Biochemist: The target is acyl carrier protein from Paludisphaera: MIQSKTAANDFDGAMSAVSELIRTVSEKARTKVITPGTLLLEDLALDSLDMVRVVMLIEDRYGVSLDLDVVAEMKSVDDVARSLVQQSRSAA

The starting nanobody, numbered sequentially like the target: QVQLQESGGGLVQPGGSLRLSCAASGSLSGVLLVGWYRQAPGKQRELVAAIIGERVILYADSVKGRFTISRDNAKNTVYLQMNSLKPEDTAVYYCTALYRGSPYPYWGQGTQVTVSS

Predicted complex (target, then binder):
Amino acid sequence: MIQSKTAANDFDGAMSAVSELIRTVSEKARTKVITPGTLLLEDLALDSLDMVRVVMLIEDRYGVSLDLDVVAEMKSVDDVARSLVQQSRSAA
Amino acid sequence: QVQLQESGGGLVQPGGSLRLSCAASGSLSGVLLVGWYRQAPGKQRELVAAIIGERVILYADSVKGRFTISRDNAKNTVYLQMNSLKPEDTAVYYCTALYRGSPYPYWGQGTQVTVSS
Repeated sequence: MIQSKTAANDFDGAMSAVSELIRTVSEKARTKVITPGTLLLEDLALDSLDMVRVVMLIEDRYGVSLDLDVVAEMKSVDDVARSLVQQSRSAA
Repeated sequence: QVQLQESGGGLVQPGGSLRLSCAASGSLSGVLLVGWYRQAPGKQRELVAAIIGERVILYADSVKGRFTISRDNAKNTVYLQMNSLKPEDTAVYYCTALYRGSPYPYWGQGTQVTVSS
């Protein structure tokens, strides 16, 4: 059964994937509640270095390409999840 | 292993300028991020400026308009030009680089910047 691309193709699956990878990158985030509205910097203390690391892990795990130019624009966890959904739907 | 070495720190009066340099022992071509962090006594390390990929540049709000990050790939060196320095800029400044293929960034040992009369 092939489920990994389907899990990243919708918002709930993308939220789960992004949350797992954020907790892989940041020990501070492991104890925090993560919802779509959770703020990357203010709530999770994820700075740009942390976010580039998260993006790298997303690209490696899901075989997608995320635009590093948009990392500076990301404020909340749902911003990351929506980017993953968009790129998963575009990937062959 | 890549080593990063900062230089250019020192004592400067408020309103003065300093230029920090970070020499990398390996190529900076293709890095995911290079940047500068700082840590004042008793405070957490904080982002000052970063170059993400080739052209995305970010600054902390507290330094926008006063600091400029740049790099010279031929010299494998990252710079931080610091103008209009304030006492609150006093900190140890660290260079960092994140390479593709490695989840752990490299850090320099830091250079002290002290802004005081």

Structural biologist: All structures and binding effects here are computed predictions, with no experimental measurements behind them.

Biochemist: What does the first round, Leu58Trp/Pro105Val, do to the nanobody?

Structural biologist: Predicted affinity is about unchanged, so the starting design remains our template. In CDR2, Trp58 gives up leucine's packing on target Ala72, while in CDR3, Val105 keeps target Leu49 but loses Arg53. Framework Leu47 gains contacts, perhaps offsetting losses at binder Ile52 and Pro103.

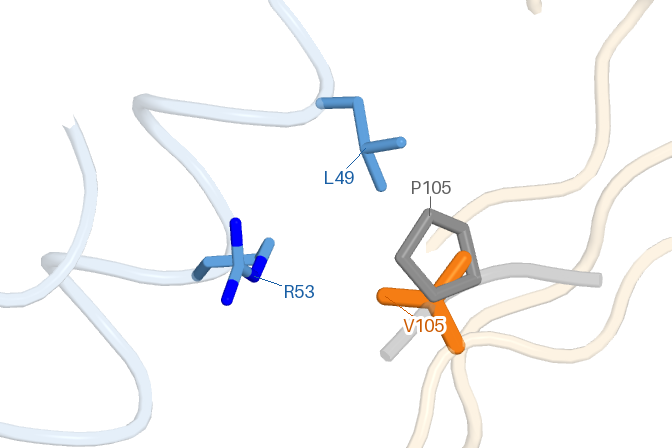
Pro105Val beside target Leu49 and Arg53, with the old side chain gray, the new one orange and target residues blue. Dashes in these pictures mark polar contacts in a single prediction; the description keeps to bonds found in a majority of the models.

Biochemist: And Thr96Tyr/Tyr104Ser, in CDR3?

Structural biologist: It is predicted to destabilize the complex severely. The original residues only graze target Leu49 and Arg53, respectively, and the variant has no reliable pose, so contacts don't explain the loss.

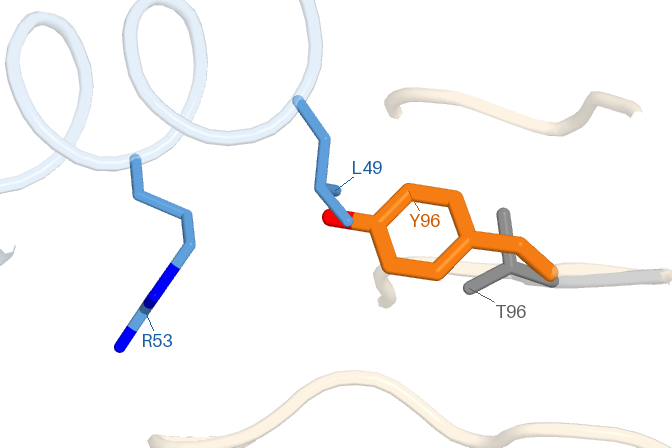
Thr96Tyr near target Leu49 and Arg53, overlaid on the template's pose.

Biochemist: What about Ile52Trp/Gly101Val?

Structural biologist: Predicted affinity is far lower, with no trustworthy pose. Ile52 in CDR2 rests against target Val52 and Leu68, where tryptophan may be too bulky. Replacing the flexible Gly101, beside target Met56, could also strain CDR3.

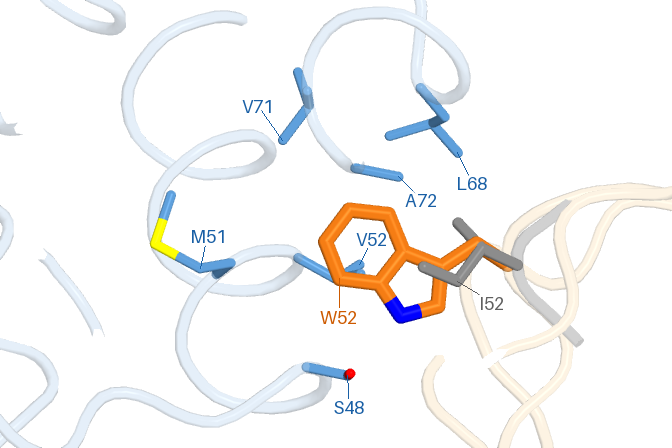
Ile52Trp among target Ser48, Val52, Leu68 and Ala72.

Biochemist: How does Ile52Thr/Gly53Ile fare?

Structural biologist: It is expected to hurt badly, and its placement is uncertain. Threonine offers less hydrophobic surface to target Val52 and Leu68, while isoleucine adds bulk where glycine just brushes Leu68. Either could be responsible.

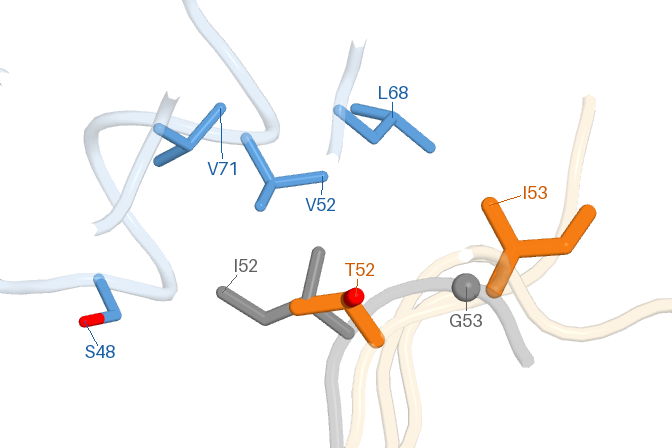
Ile52Thr/Gly53Ile near target Val52 and Leu68, overlaid on the template's pose.

Biochemist: Leu33Ile/Val56His?

Structural biologist: That is predicted to be tolerated, without a gain, so the template stays. Ile33 in CDR1 extends its packing from target Leu49 to Ser48 and Val52. His56 in CDR2 keeps valine's contact with target Asp69, adds a hydrogen bond to it and reaches Ala72. Extra contacts evidently don't guarantee improvement.

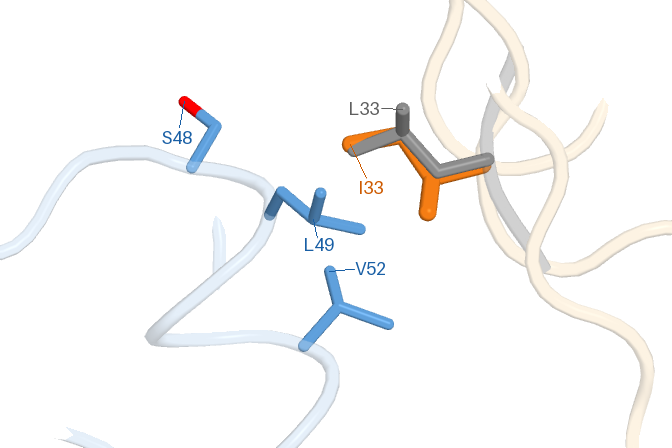
Leu33Ile beside target Ser48, Leu49 and Val52.

Biochemist: What happens with Ile52Asn/Val56Tyr?

Structural biologist: It is predicted to diminish binding sharply, and no dependable pose emerges. Polar asparagine plausibly suits target Val52 and Leu68 poorly, though the large tyrosine near Asp69 may contribute.

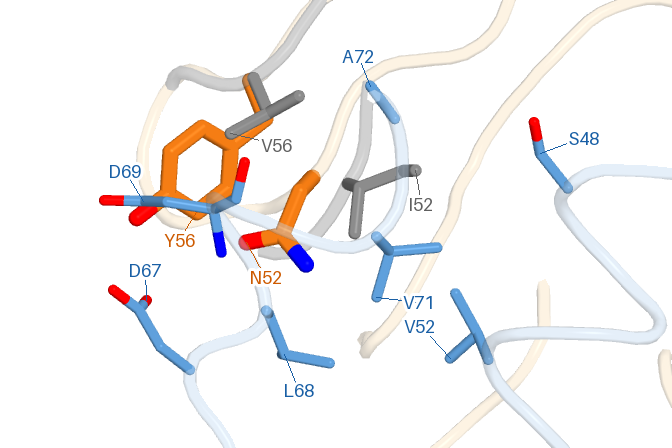
Ile52Asn/Val56Tyr near target Val52, Leu68 and Asp69, overlaid on the template's pose.

Biochemist: And Arg100Asp/Ser102Ile, in CDR3?

Structural biologist: Predicted affinity hardly moves, and we keep the template. The charge reversal removes Arg100's salt bridge to target Glu59, suggesting that it is dispensable. Position 102 only skims target Met56 with either side chain.

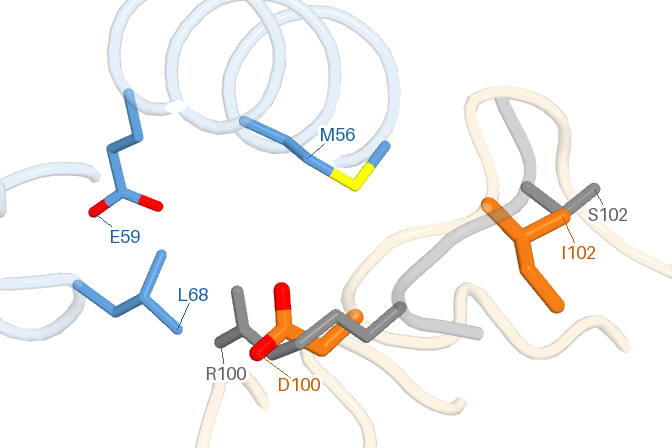
Arg100Asp/Ser102Ile near target Met56 and Glu59.

Biochemist: Leu58Pro/Ser102Gly?

Structural biologist: The pair is predicted to be neutral and isn't kept. Pro58 loses target Ala72, binder Val56 loses Asp69, and Gly102 stays marginal at Met56. Framework Leu47 picks up target Asp47, which may compensate.

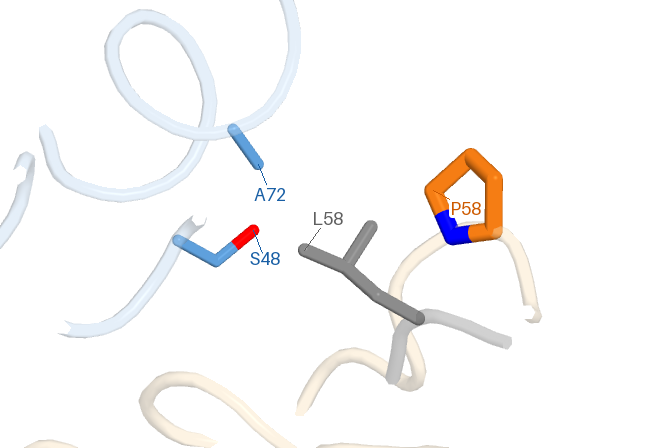
Leu58Pro near target Ser48 and Ala72.

Biochemist: What of Val56Thr/Ser102Asn?

Structural biologist: It is predicted to boost binding and becomes the template. Threonine is shaped like valine, but its hydroxyl hydrogen-bonds to target Asp69, where valine merely packed. Binder Leu32 also gains target Leu68, while Asn102 still just grazes Met56. Thr56 looks the likelier contributor, although it isn't tested alone.

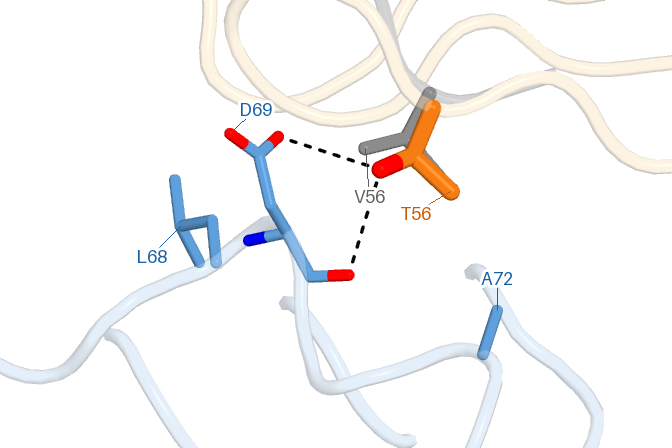
Val56Thr beside target Leu68, Asp69 and Ala72.

Biochemist: Next, Ile52Asn/Pro103Gln?

Structural biologist: This is predicted to be very damaging and yields no reliable pose. In the template, Ile52 packs against target Val52 and Leu68, while Pro103 touches Met56 and hydrogen-bonds to Arg53 through its backbone. Both changes put polar amides at hydrophobic contacts, a plausible cost.

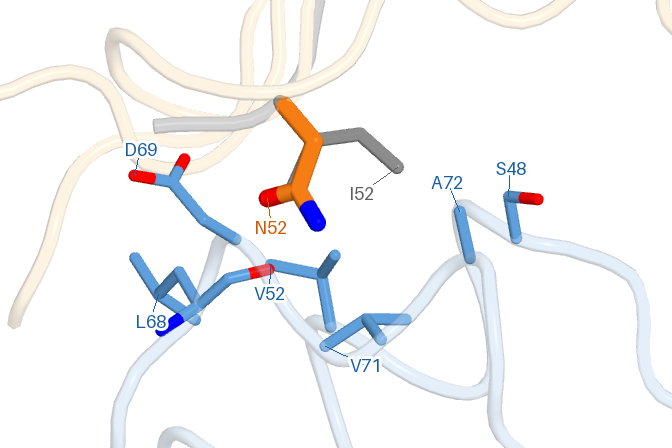
Ile52Asn near target Val52 and Leu68, overlaid on the template's pose.

Biochemist: How about Arg55Gly/Pro103Leu?

Structural biologist: Predicted affinity is much lower. Glycine removes Arg55's packing and salt bridge with target Asp69. Leu103 keeps the backbone bond to target Arg53 and trades Met56 for Leu57. I suspect the loss at Asp69 matters more.

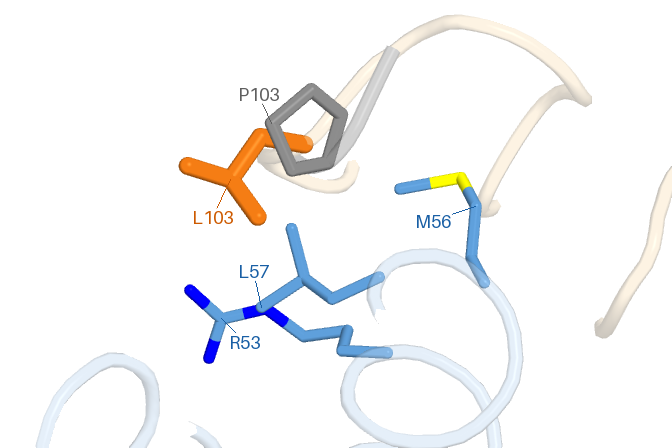
Pro103Leu beside target Arg53, Met56 and Leu57.

Biochemist: Leu98Ile/Pro105Leu?

Structural biologist: It is predicted to destabilize the complex greatly, leaving the pose uncertain. Leu98 in CDR3 lies against target Leu49, Val52 and Arg53, and Pro105 also touches Leu49. Both replacements are hydrophobic, so shape or loop conformation may be the problem.

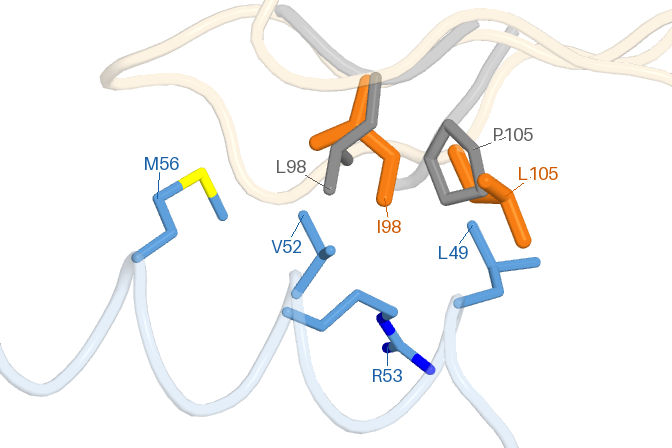
Leu98Ile/Pro105Leu near target Leu49, Val52 and Arg53.

Biochemist: And Thr56Ser/Leu98Ile?

Structural biologist: That is expected to hurt. Ser56 retains hydrogen bonding to target Asp69 and adds a backbone bond. Ile98 keeps target Leu49 and Val52 but swaps Arg53 for Met56, and binder Ile52 loses Val52 and Leu68. Altered packing seems a likelier cause than the polar contacts.

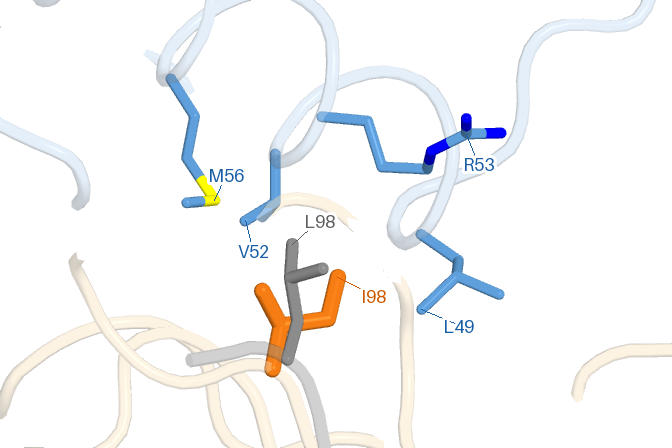
Leu98Ile among target Leu49, Val52, Arg53 and Met56.

Biochemist: What does Ile52Leu/Gly101Val do?

Structural biologist: It is predicted to diminish binding. Leu52 holds target Val52 but not Leu68, and Val101 loses glycine's light touch on Met56. Binder Leu32 and Pro103 also lose Leu68 and Met56, respectively, suggesting a looser hydrophobic fit.

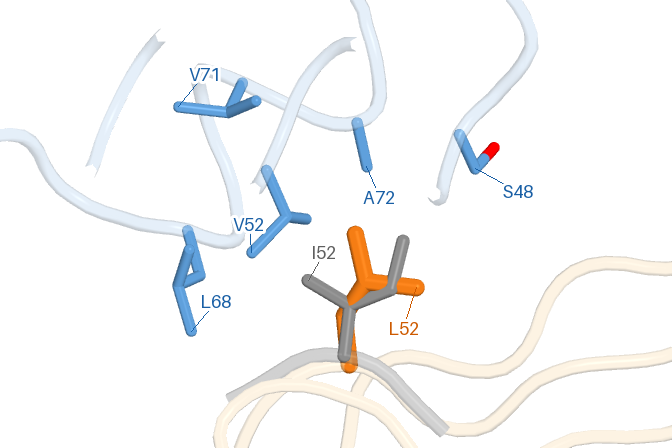
Ile52Leu near target Val52 and Leu68.

Biochemist: Gly53Val/Arg55Lys?

Structural biologist: Predicted affinity is lower. Yet Val53 now packs against target Leu68, and Lys55 preserves the packing and salt bridge with Asp69, so contacts don't explain it. The loop may need glycine's flexibility or arginine's broader charged group.

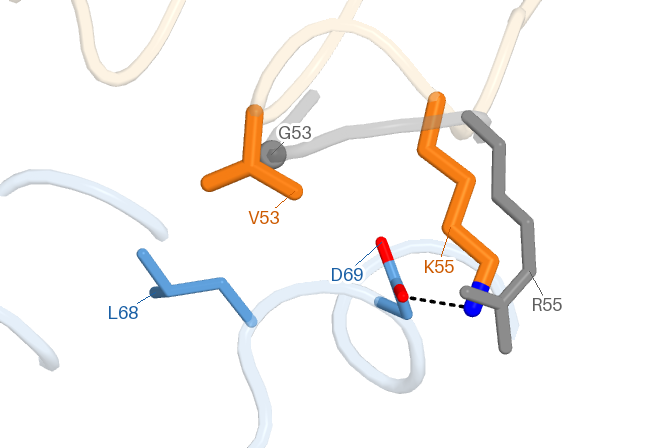
Gly53Val/Arg55Lys beside target Leu68 and Asp69.

Biochemist: What about Glu54Arg/Leu58Asn, in CDR2?

Structural biologist: It is predicted to be advantageous, and both changes enter the template. Asn58 exchanges packing on target Ala72 for a hydrogen bond to Ser48. Position 54 still only brushes target Asp69, but a positive charge may suit that acidic neighbour. Binder Thr56 adds a backbone bond to Asp69, Leu47 meets target Asp47, and Ile52 shifts from target Val52 and Leu68 to Ser48.

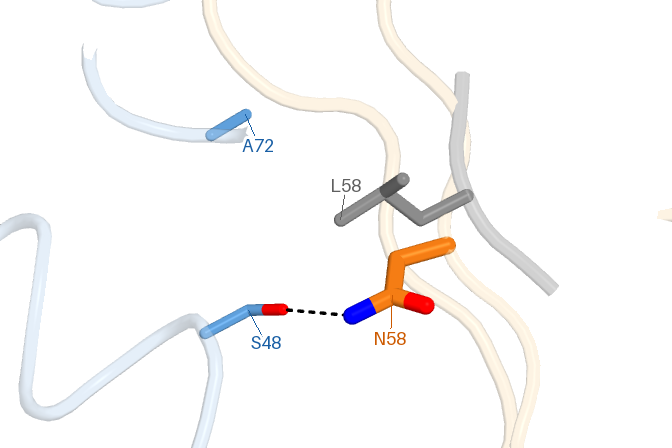
Leu58Asn beside target Ser48 and Ala72.

Biochemist: And Pro103Leu/Tyr104Asp?

Structural biologist: It is predicted to stabilize the complex and becomes the template. Leu103 keeps the backbone bond to target Arg53 and packs across Arg53, Met56 and Leu57, although binder Leu98 loses Arg53. Asp104, like tyrosine, only grazes Arg53, but may complement its charge. Pro103Leu also appeared in the unfavorable pair with Arg55Gly, which points toward the glycine there, without proving that leucine earns the gain here.

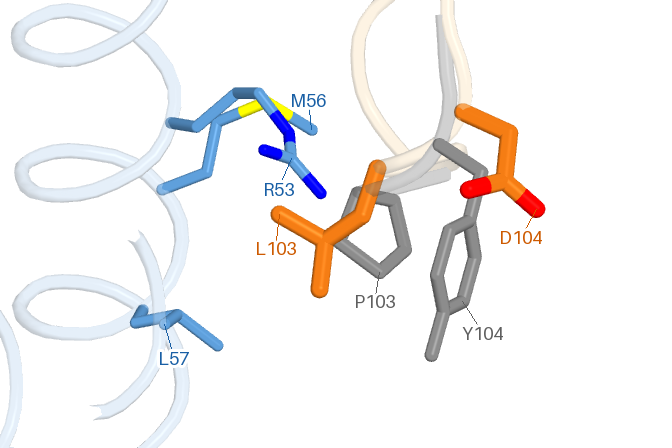
Pro103Leu/Tyr104Asp near target Arg53, Met56 and Leu57.

Biochemist: Which design is best overall?

Structural biologist: This last template, carrying Glu54Arg/Val56Thr/Leu58Asn/Ser102Asn/Pro103Leu/Tyr104Asp. Its predicted affinity is far higher than the starting design's, and its interface is modelled with confidence.

Its sequence is: QVQLQESGGGLVQPGGSLRLSCAASGSLSGVLLVGWYRQAPGKQRELVAAIIGRRTINYADSVKGRFTISRDNAKNTVYLQMNSLKPEDTAVYYCTALYRGNLDPYWGQGTQVTVSS

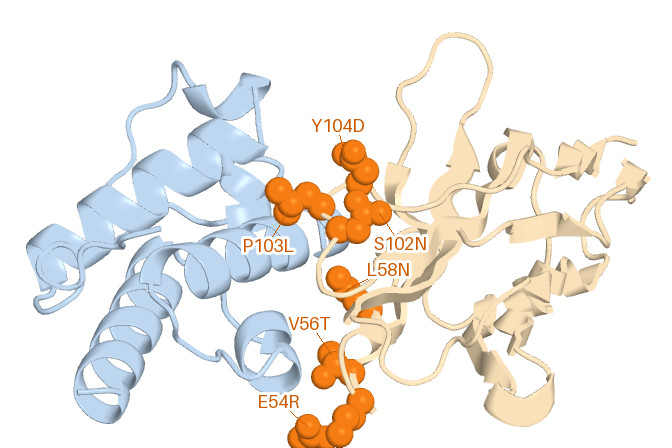
The whole final complex, with the target pale blue, the binder pale orange and side chains that differ from the start as orange spheres.

Biochemist: So what does this target want from a binder?

Structural biologist: The predictions favor hydrophobic cover over the helical patch of target Leu49, Val52, Met56 and Leu57, supplied by binder Leu32, Leu33, Leu98, Leu103, Pro105 and Trp107. Leu32 also reaches target Leu68, and Ile52 ends up against Ser48 and Ala72.

Around that patch, they favor polar partners: Arg55's positive charge and Thr56's small hydroxyl side chain for target Asp69, Asn58 for Ser48, and the backbone at 103 for Arg53. Framework Tyr37 and Gln44 hydrogen-bond to target Asp47 and Lys28. Binder position 102 is permissive, and Arg100's salt bridge seems optional.

Changes always come in pairs, so individual blame is tentative. Still, the predictions favor keeping the binder's Ile52, Arg55 and Leu98 and avoiding branched side chains at Gly53 and Gly101, since every variant altering those positions is expected to bind more weakly.